# Designing a nanobody against a Sphingomonadales antitoxin-domain protein

The target is an antitoxin Xre/MbcA/ParS-like toxin-binding domain-containing protein from Sphingomonadales.

Target sequence: MAGDPTSSALLSAGLRAFFLLAEEWQLSEAEQAILLGSPTIPELERWRCGETLSASGETLERISYLLGIYKAIHTLLPVPVRANEWLRAANSAPELGGHSALDWLLGGNIADLRSIRAYLDAQLR

Starting nanobody, numbered sequentially along the chain: QVQLQESGGGLVQAGGSLRLSCAASGSIFRFYAMTWYRQAPGKQREWVATMYGNGDTKYASSVEGRFTLSRDNAKNTVYLQMNSLKPEDTAVYYCNLEISGRSYWGQGTQVTVSS

This is the structural model for those sequences.
């Protein structure tokens, strides 16, 4: 699976997109590591340079949720500064319980990535 | 404000054990991922282990099977049990929390493993 050329191309493209997302959301290296499932620092740096052989199917699944979340946020809030503010703002919606969306994502559980994506998908028409 | 305090480091013979603690101020500690890093003199910081908000754990391959994370929610403390210690484990150990764009680090606790 990880050695499949098609899967490798998807991982490479997905990581490239994630690192652009991380720059736009101004995520620290530690935040990026949490979101990607805690790669080692050398692994994360190799991934930034396009060397993605050590990335797994879990990595791709996490990226898929995060890119979906990115698209949903920026569709709902097309002004980038407002999207970044919303990501970090305390949110009283029952699904978010007074925490920010970024707070939930930084718990690092793939289930919370899934839940935030589902919440945002429900906000889209 | 969140403050982190590591403790439990020390000098130990190879093959020995230590238990590190990371105590956090604030009621939201168990909500966030807590990460242990280590840094030996003249080397770059190395990821060691992460406990996710739901309690799931992940370890660097170099420590898996020897190090175990646990959590005491009543004390807002995460523990790193380090068994079968090797001289290569010698480093300052740091705990880290990331909360909505703010990075929190403890002061570090020294672990020295003699051969």
């Amino acid at each position: 699976m990880a050695g499949d050329p098609t899967s490798s191309a998807l991982l490479s493209a997905g990581l490239r997109a994630f690192f652009l997302l991380a720059e736009e959301w101004q995520l620290s290296e530690a935040e990026q590591a949490i979101l990607l499932g805690s790669p080692t620092i050398p692994e994360l740096e190799r991934w930034r340079c396009g060397e993605t052989l050590s990335a797994s199917g879990e990595t791709l699944e996490r990226i898929s949720y995060l890119l979906g979340i990115y698209k949903a946020i920026h569709t709902l809030l097309p002004v980038p500064v407002r999207a970044n503010e919303w990501l970090r703002a305390a949110n009283s919606a029952p699904e978010l319980g007074g925490h920010s969306a970024l707070d939930w994502l930084l718990g690092g559980n793939i289930a919370d990535l899934r839940s935030i994506r589902a919440y945002l998908d429900a906000q889209l028409r | 404000q969140v403050q982190l305090q590591e403790s439990g480091g020390g000098l130990v013979q190879a093959g020995g054990s230590l238990r590190l603690s990371c105590a956090a101020s604030g009621s939201i500690f168990r909500f966030y991922a807590m990460t242990w890093y280590r840094q030996a003199p003249g080397k770059q910081r190395e990821w060691v282990a992460t406990m996710y908000g739901n309690g799931d754990t992940k370890y660097a391959s170099s420590v898996e099977g020897r190090f175990t994370l646990s959590r005491d929610n009543a004390k807002n403390t995460v523990y790193l049990q380090m068994n079968s210690l090797k001289p290569e484990d010698t480093a300052v150990y740091y705990c880290n929390l990331e909360i909505s764009g703010r990075s929190y680090w403890g002061q570090g606790t020294q672990v020295t493993v003699s051969s």

Every statement about binding here rests on scoring predicted structures, not on measurement.

## The three CDR loops

The first mutant is F31I/S100T/G101Y. Binder F31 rests against target H99 and W104, binder S100 hydrogen-bonds to target S100 and D103, and the binder's G101 backbone bonds to target E31. Predicted binding is reduced, so the starting design remains the running best. No reliable complex emerges to show which mutation is responsible.

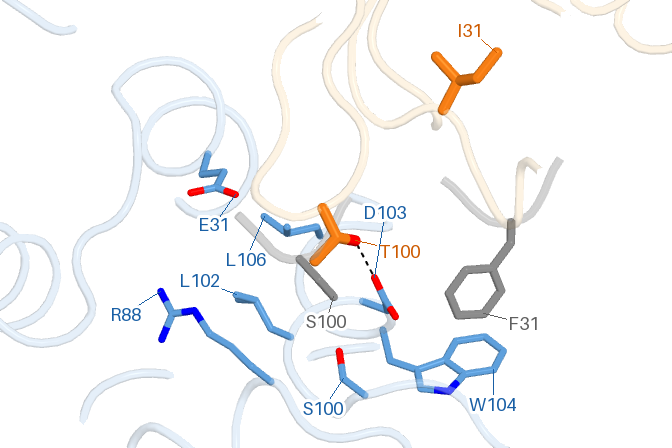
S100T and F31I near target S100, D103 and W104, with old side chains gray, new ones orange and target residues blue. Throughout, dashed lines are the polar contacts of just the one model drawn; the text counts only contacts that most of the models share.

In G53E/N96D, the original glycine shares a backbone hydrogen bond with target G107, while the asparagine grazes target A30. The predicted loss is large, and the binder's placement is uncertain. Glutamate may crowd the target loop, although either new charge could be at fault.

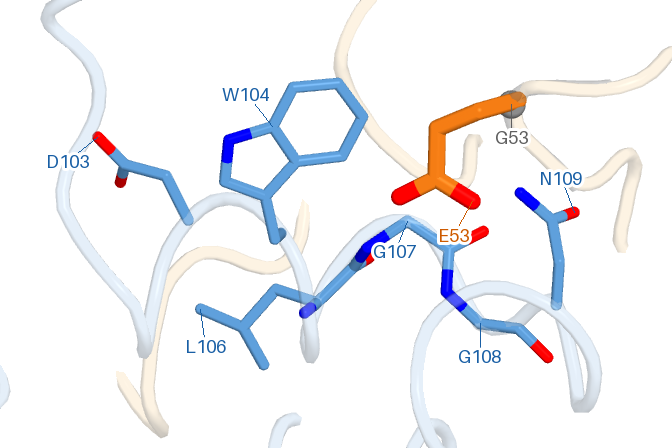
G53E overlaid on the earlier pose, near target G107, G108 and N109.

F31D/E98Q/S100F revisits binder F31 and S100 and replaces E98, which bonds to target S28 and lies against target A30, E31 and I34. This mutant is predicted to bind much more weakly. It has no dependable pose, but aspartate is plausibly a poor substitute for nonpolar packing beside target W104.

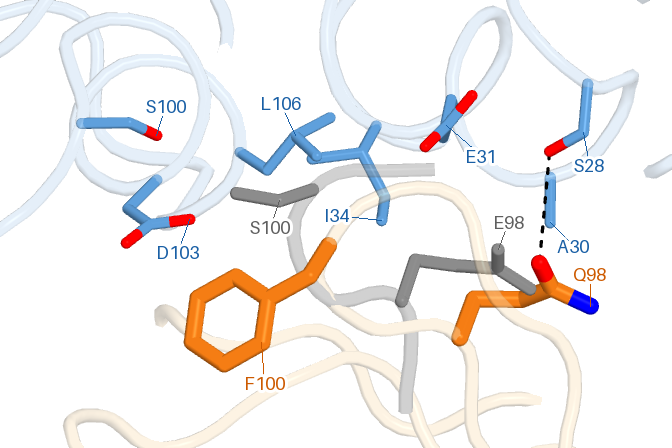
S100F and E98Q with target S28, E31, I34 and D103.

Y32H/N54P/S100G changes three hydrogen-bonding residues: binder Y32 and S100 engage target D103, and N54 engages target N109. Predicted binding falls sharply, with no settled orientation. Proline and glycine lack hydrogen-bonding side chains, which may contribute.

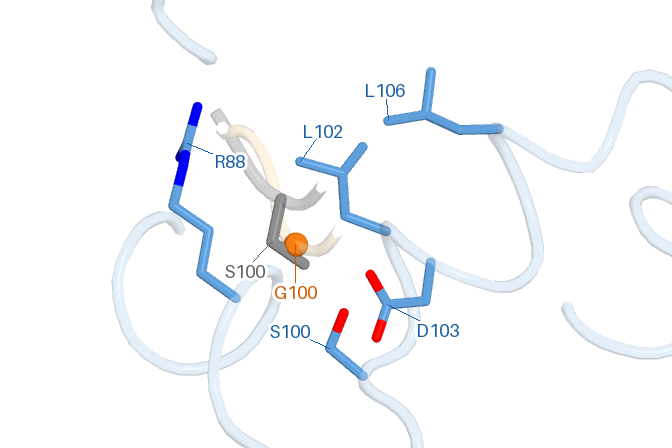
S100G beside target S100, L102 and D103.

N54H/I99E alters the same partner of target N109, along with an isoleucine that brushes target D103 and L106. The result is far inferior by the score and cannot be placed reliably. One possible cause is repulsion between the new glutamate and target D103.

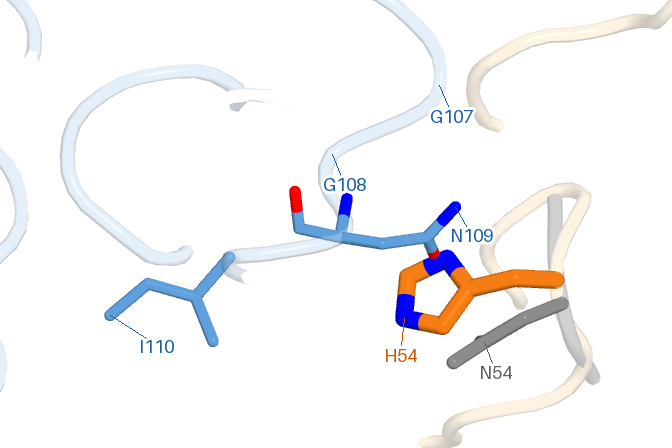
N54H overlaid on the earlier pose, beside target G108 and N109.

Next comes F31I/G53S/K58R. Binder F31 touches target H99 and W104, while G53 and K58 bond to the target backbone at G107 and G37, respectively. Predicted binding is improved, and this becomes the running best.

Binder I31 keeps the packing, extends it to target D103 and forms a backbone bond with target G107. S53 retains glycine's bond and adds others to target G107, N109 and D112, although binder N54 loses its bonds to target N109. R58 forms a salt bridge with target E58, despite the nearby positive charge of target R62. A small hydroxyl side chain seems suited to the target's glycine-rich loop, but the three contributions cannot be separated.

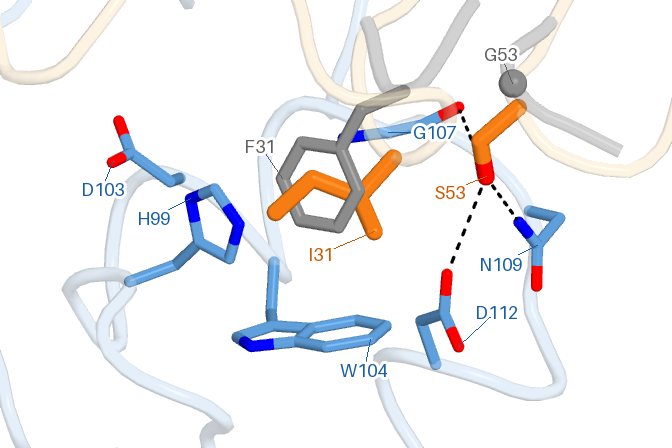
F31I and G53S with target H99, W104, G107, N109 and D112.

## Around target D103 and the neighboring loops

E98K/S100K/G101E changes binder E98 and G101, both in contact with target E31, and S100, bonded to target D103. A large predicted loss follows. Without a trustworthy complex, the effects of the rearranged charges remain unexplained.

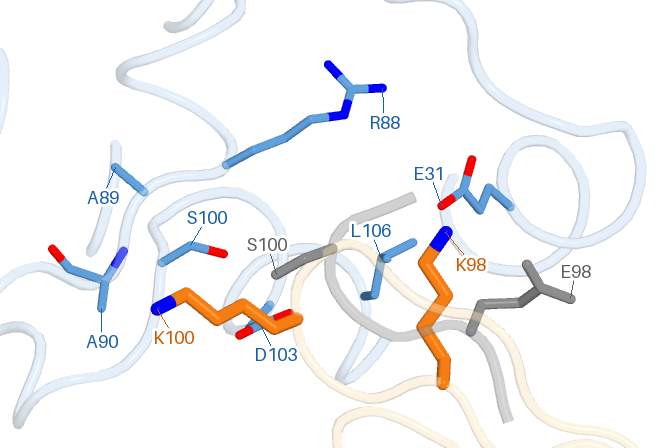
E98K and S100K overlaid on the earlier pose, near target E31, R88 and D103.

In I31Y/A33P/S53T, all three original residues make backbone hydrogen bonds: I31 and S53 with target G107, and A33 with target L106. Predicted binding is greatly reduced, and no clear pose is found. Proline lacks an amide hydrogen and the other replacements add bulk, so the close backbone pairing may be disrupted.

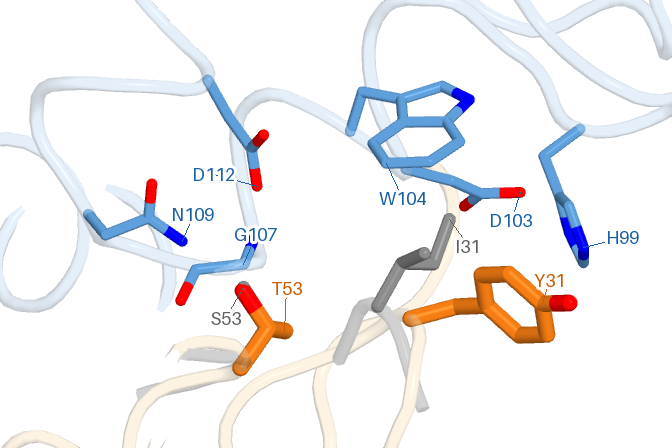
I31Y and S53T overlaid on the earlier pose, near target W104, G107 and N109.

Y52F/S103L removes the hydroxyl from a tyrosine bonded to target G37 and S38, and replaces a serine that skims target S28. The mutant is predicted to bind far more weakly, with its position unresolved. Lost hydrogen bonds could explain part of this.

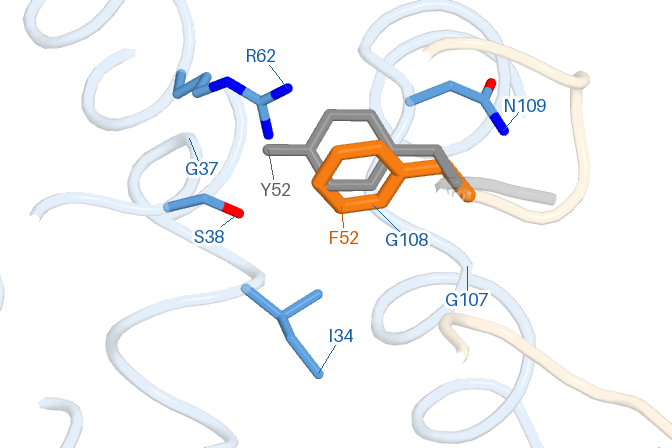
Y52F overlaid on the earlier pose, beside target G37, S38 and G108.

I31G/R58Y/I99Y replaces the isoleucine against target W104, the arginine paired with target E58 and the isoleucine lightly touching target D103. By the score it is far inferior. No convincing complex forms, perhaps because glycine offers little packing and tyrosine cannot make a salt bridge.

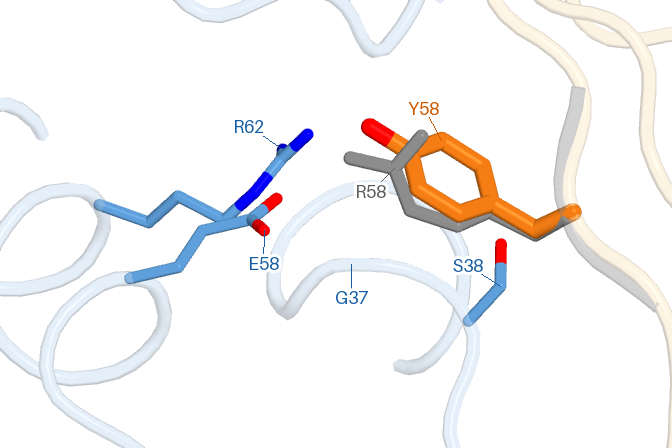
R58Y overlaid on the earlier pose, near target E58 and R62.

Before the mutations Y32F/R102F, binder Y32 leans on target D103 and R102 only just reaches target E31. Predicted binding drops steeply and the pose becomes uncertain. Phenylalanines may be poor neighbors for these acidic groups.

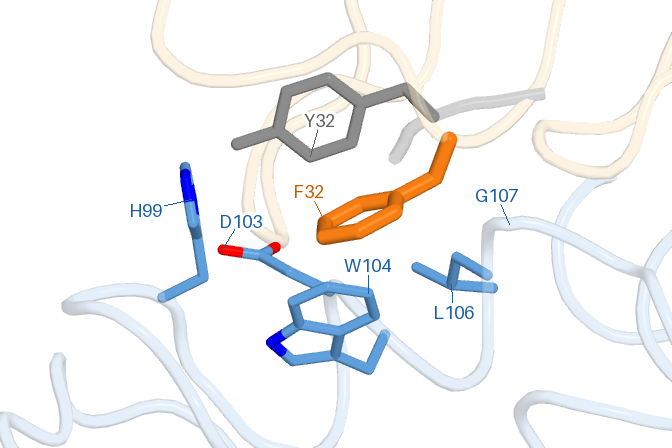
Y32F overlaid on the earlier pose, near target H99 and D103.

Y52F/S100T changes the tyrosine bonded to target G37 and S38 and the serine bonded to target S100 and D103. Predicted binding is reduced. Binder F52 still packs against the loop but makes no hydrogen bonds, whereas T100 keeps its bonds and adds packing with target R88 and L102. The missing tyrosine hydroxyl is the likelier cause, though it is not tested alone.

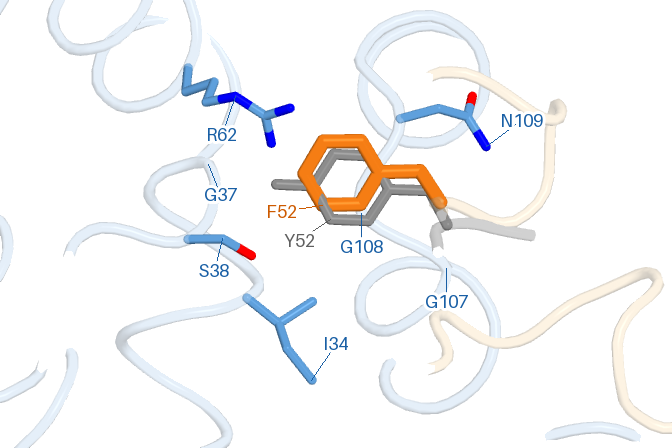
Y52F with target G37, S38 and G108.

I31L/S53K/S100T alters the binder's contacts with target W104, the G107 loop and D103, respectively. The predicted loss is large. Binder L31 makes only glancing contact, and K53 gains a salt bridge to target D112 but lacks serine's extra bonds to target G107 and N109. T100 again adds packing, and N54 regains its bonds to target N109. These gains apparently cannot replace the close fit of I31 and S53.

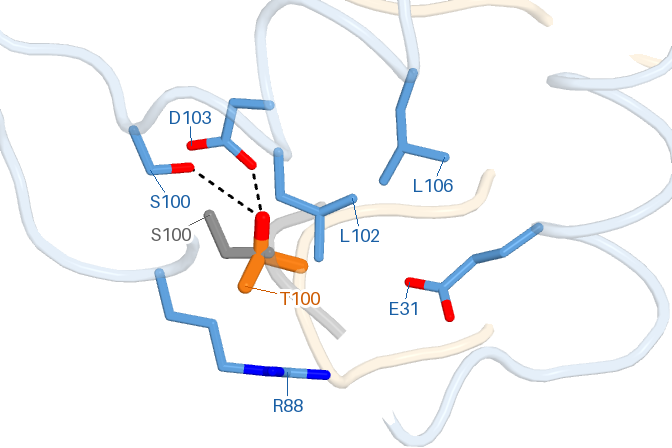
S100T among target R88, S100, L102 and D103.

F29L/S53G shrinks a phenylalanine lying against target H99 and W104 and removes the serine bonded to target G107, N109 and D112. Much weaker binding is predicted. Both new residues scarcely reach the target, suggesting that the ring, the hydroxyl or both help seat the binder.

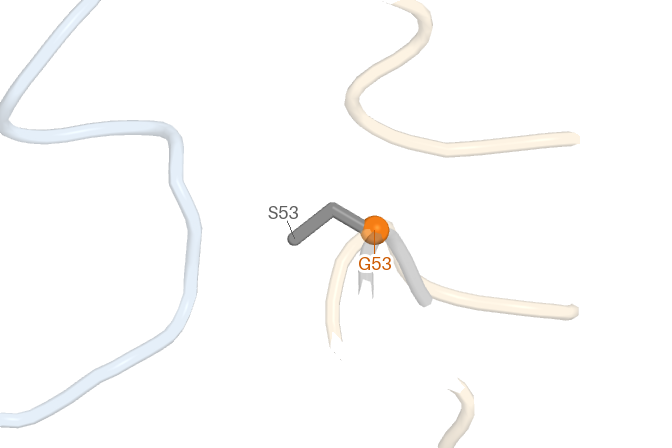
S53G, with the old binder overlaid on the new pose.

## The target's acidic helices at E31 and E58

In D56E/E98L, binder D56 has no consistent target contact, while E98 bonds to target S28 but sits near the like-charged target E31. The mutant is predicted to bind more tightly and becomes the running best. Binder E56 also lacks a steady partner, and L98 packs against target E31 and I34. Relief of repulsion with packing preserved is a plausible explanation, but neither mutation is tested alone.

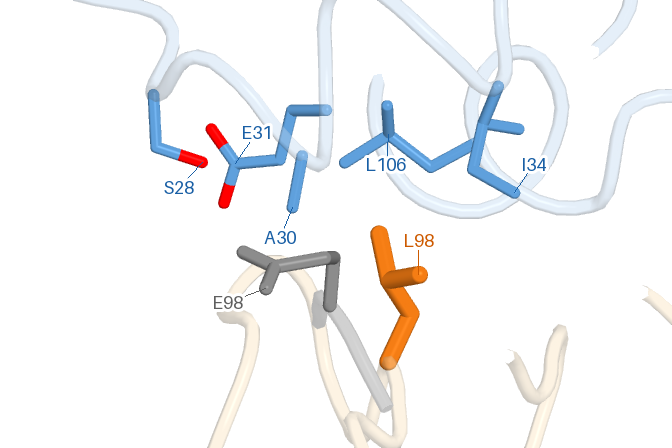
E98L beside target S28, A30, E31 and I34.

R58H/S100G/S103D replaces the arginine that engages target G37 and E58. It also replaces two serines with only faint contacts, S100 to target D103 and S103 to target S28 and E31. Predicted binding is greatly reduced. The binder shifts: H58 meets target S38 and T40, binder D103 bonds to target S28, and Y52 loses its bond to target S38. Losing the salt bridge may contribute to this less favorable arrangement.

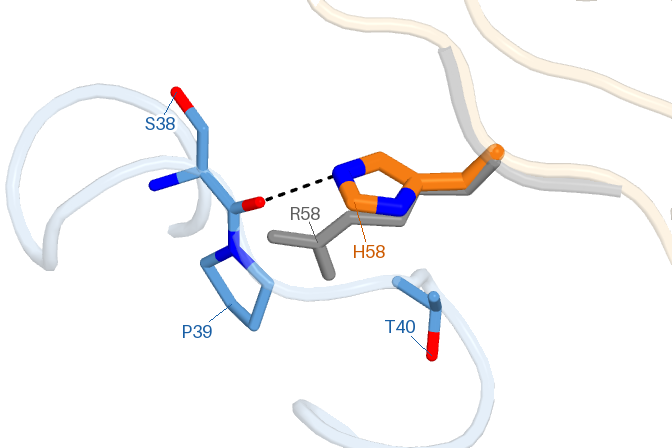
R58H near target S38, P39 and T40, with the old binder overlaid on the new pose.

I31G/E56N/R58Y changes the same partner of target E58, plus two residues with no persistent contact in the running best. It is far inferior by the score and has no reliable pose. The missing salt bridge is again a candidate cause, as is added loop flexibility from glycine.

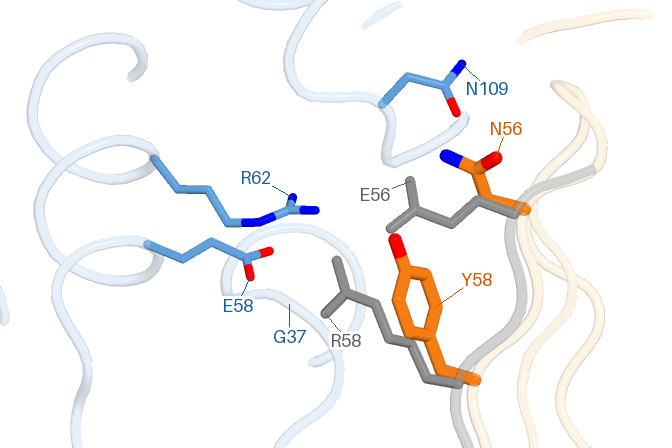
R58Y and E56N overlaid on the earlier pose, near target G37, E58 and R62.

## The whole interface

The best design overall carries F31I/G53S/D56E/K58R/E98L. Its interface is confidently modelled, and it is predicted to bind much more tightly than the start.

Final sequence: QVQLQESGGGLVQAGGSLRLSCAASGSIFRIYAMTWYRQAPGKQREWVATMYSNGETRYASSVEGRFTLSRDNAKNTVYLQMNSLKPEDTAVYYCNLLISGRSYWGQGTQVTVSS

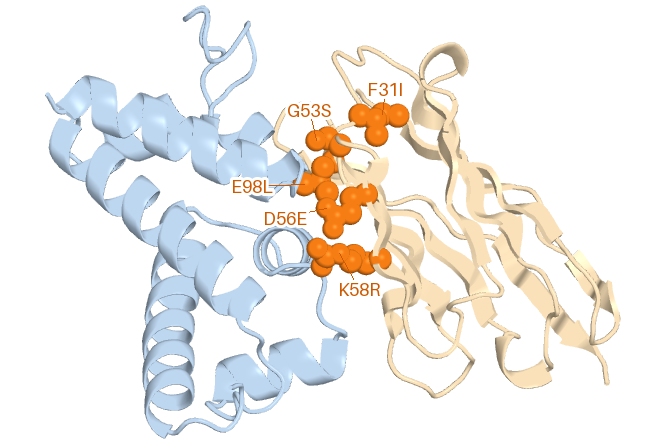
The final complex, with the target pale blue, the binder pale orange and side chains that differ from the start as orange spheres.

The predictions favor a binder whose CDR2 supplies closely fitted polar contacts. Tyrosine at 52 bonds to target G37 and S38, a small serine at 53 to target G107 and N109, and asparagine at 54 to target N109. Arginine at 58 reaches target E58.

Packing surrounds these bonds. Binder F29 and R30 cover target H99, and Y32 both packs against and bonds to target D103. A33 and an uncharged leucine at 98 meet target I34, while framework Y37, R45 and W47 rest on target S38, T40 and I41. Binder I31 is retained, although it ends without a steady contact.

Since every mutant combines mutations, the cautions are inferences. The predictions disfavor designs that remove the hydroxyl at binder position 32 or 52, replace S53 or R58, put proline at backbone-bonding positions, or add charged residues to CDR3.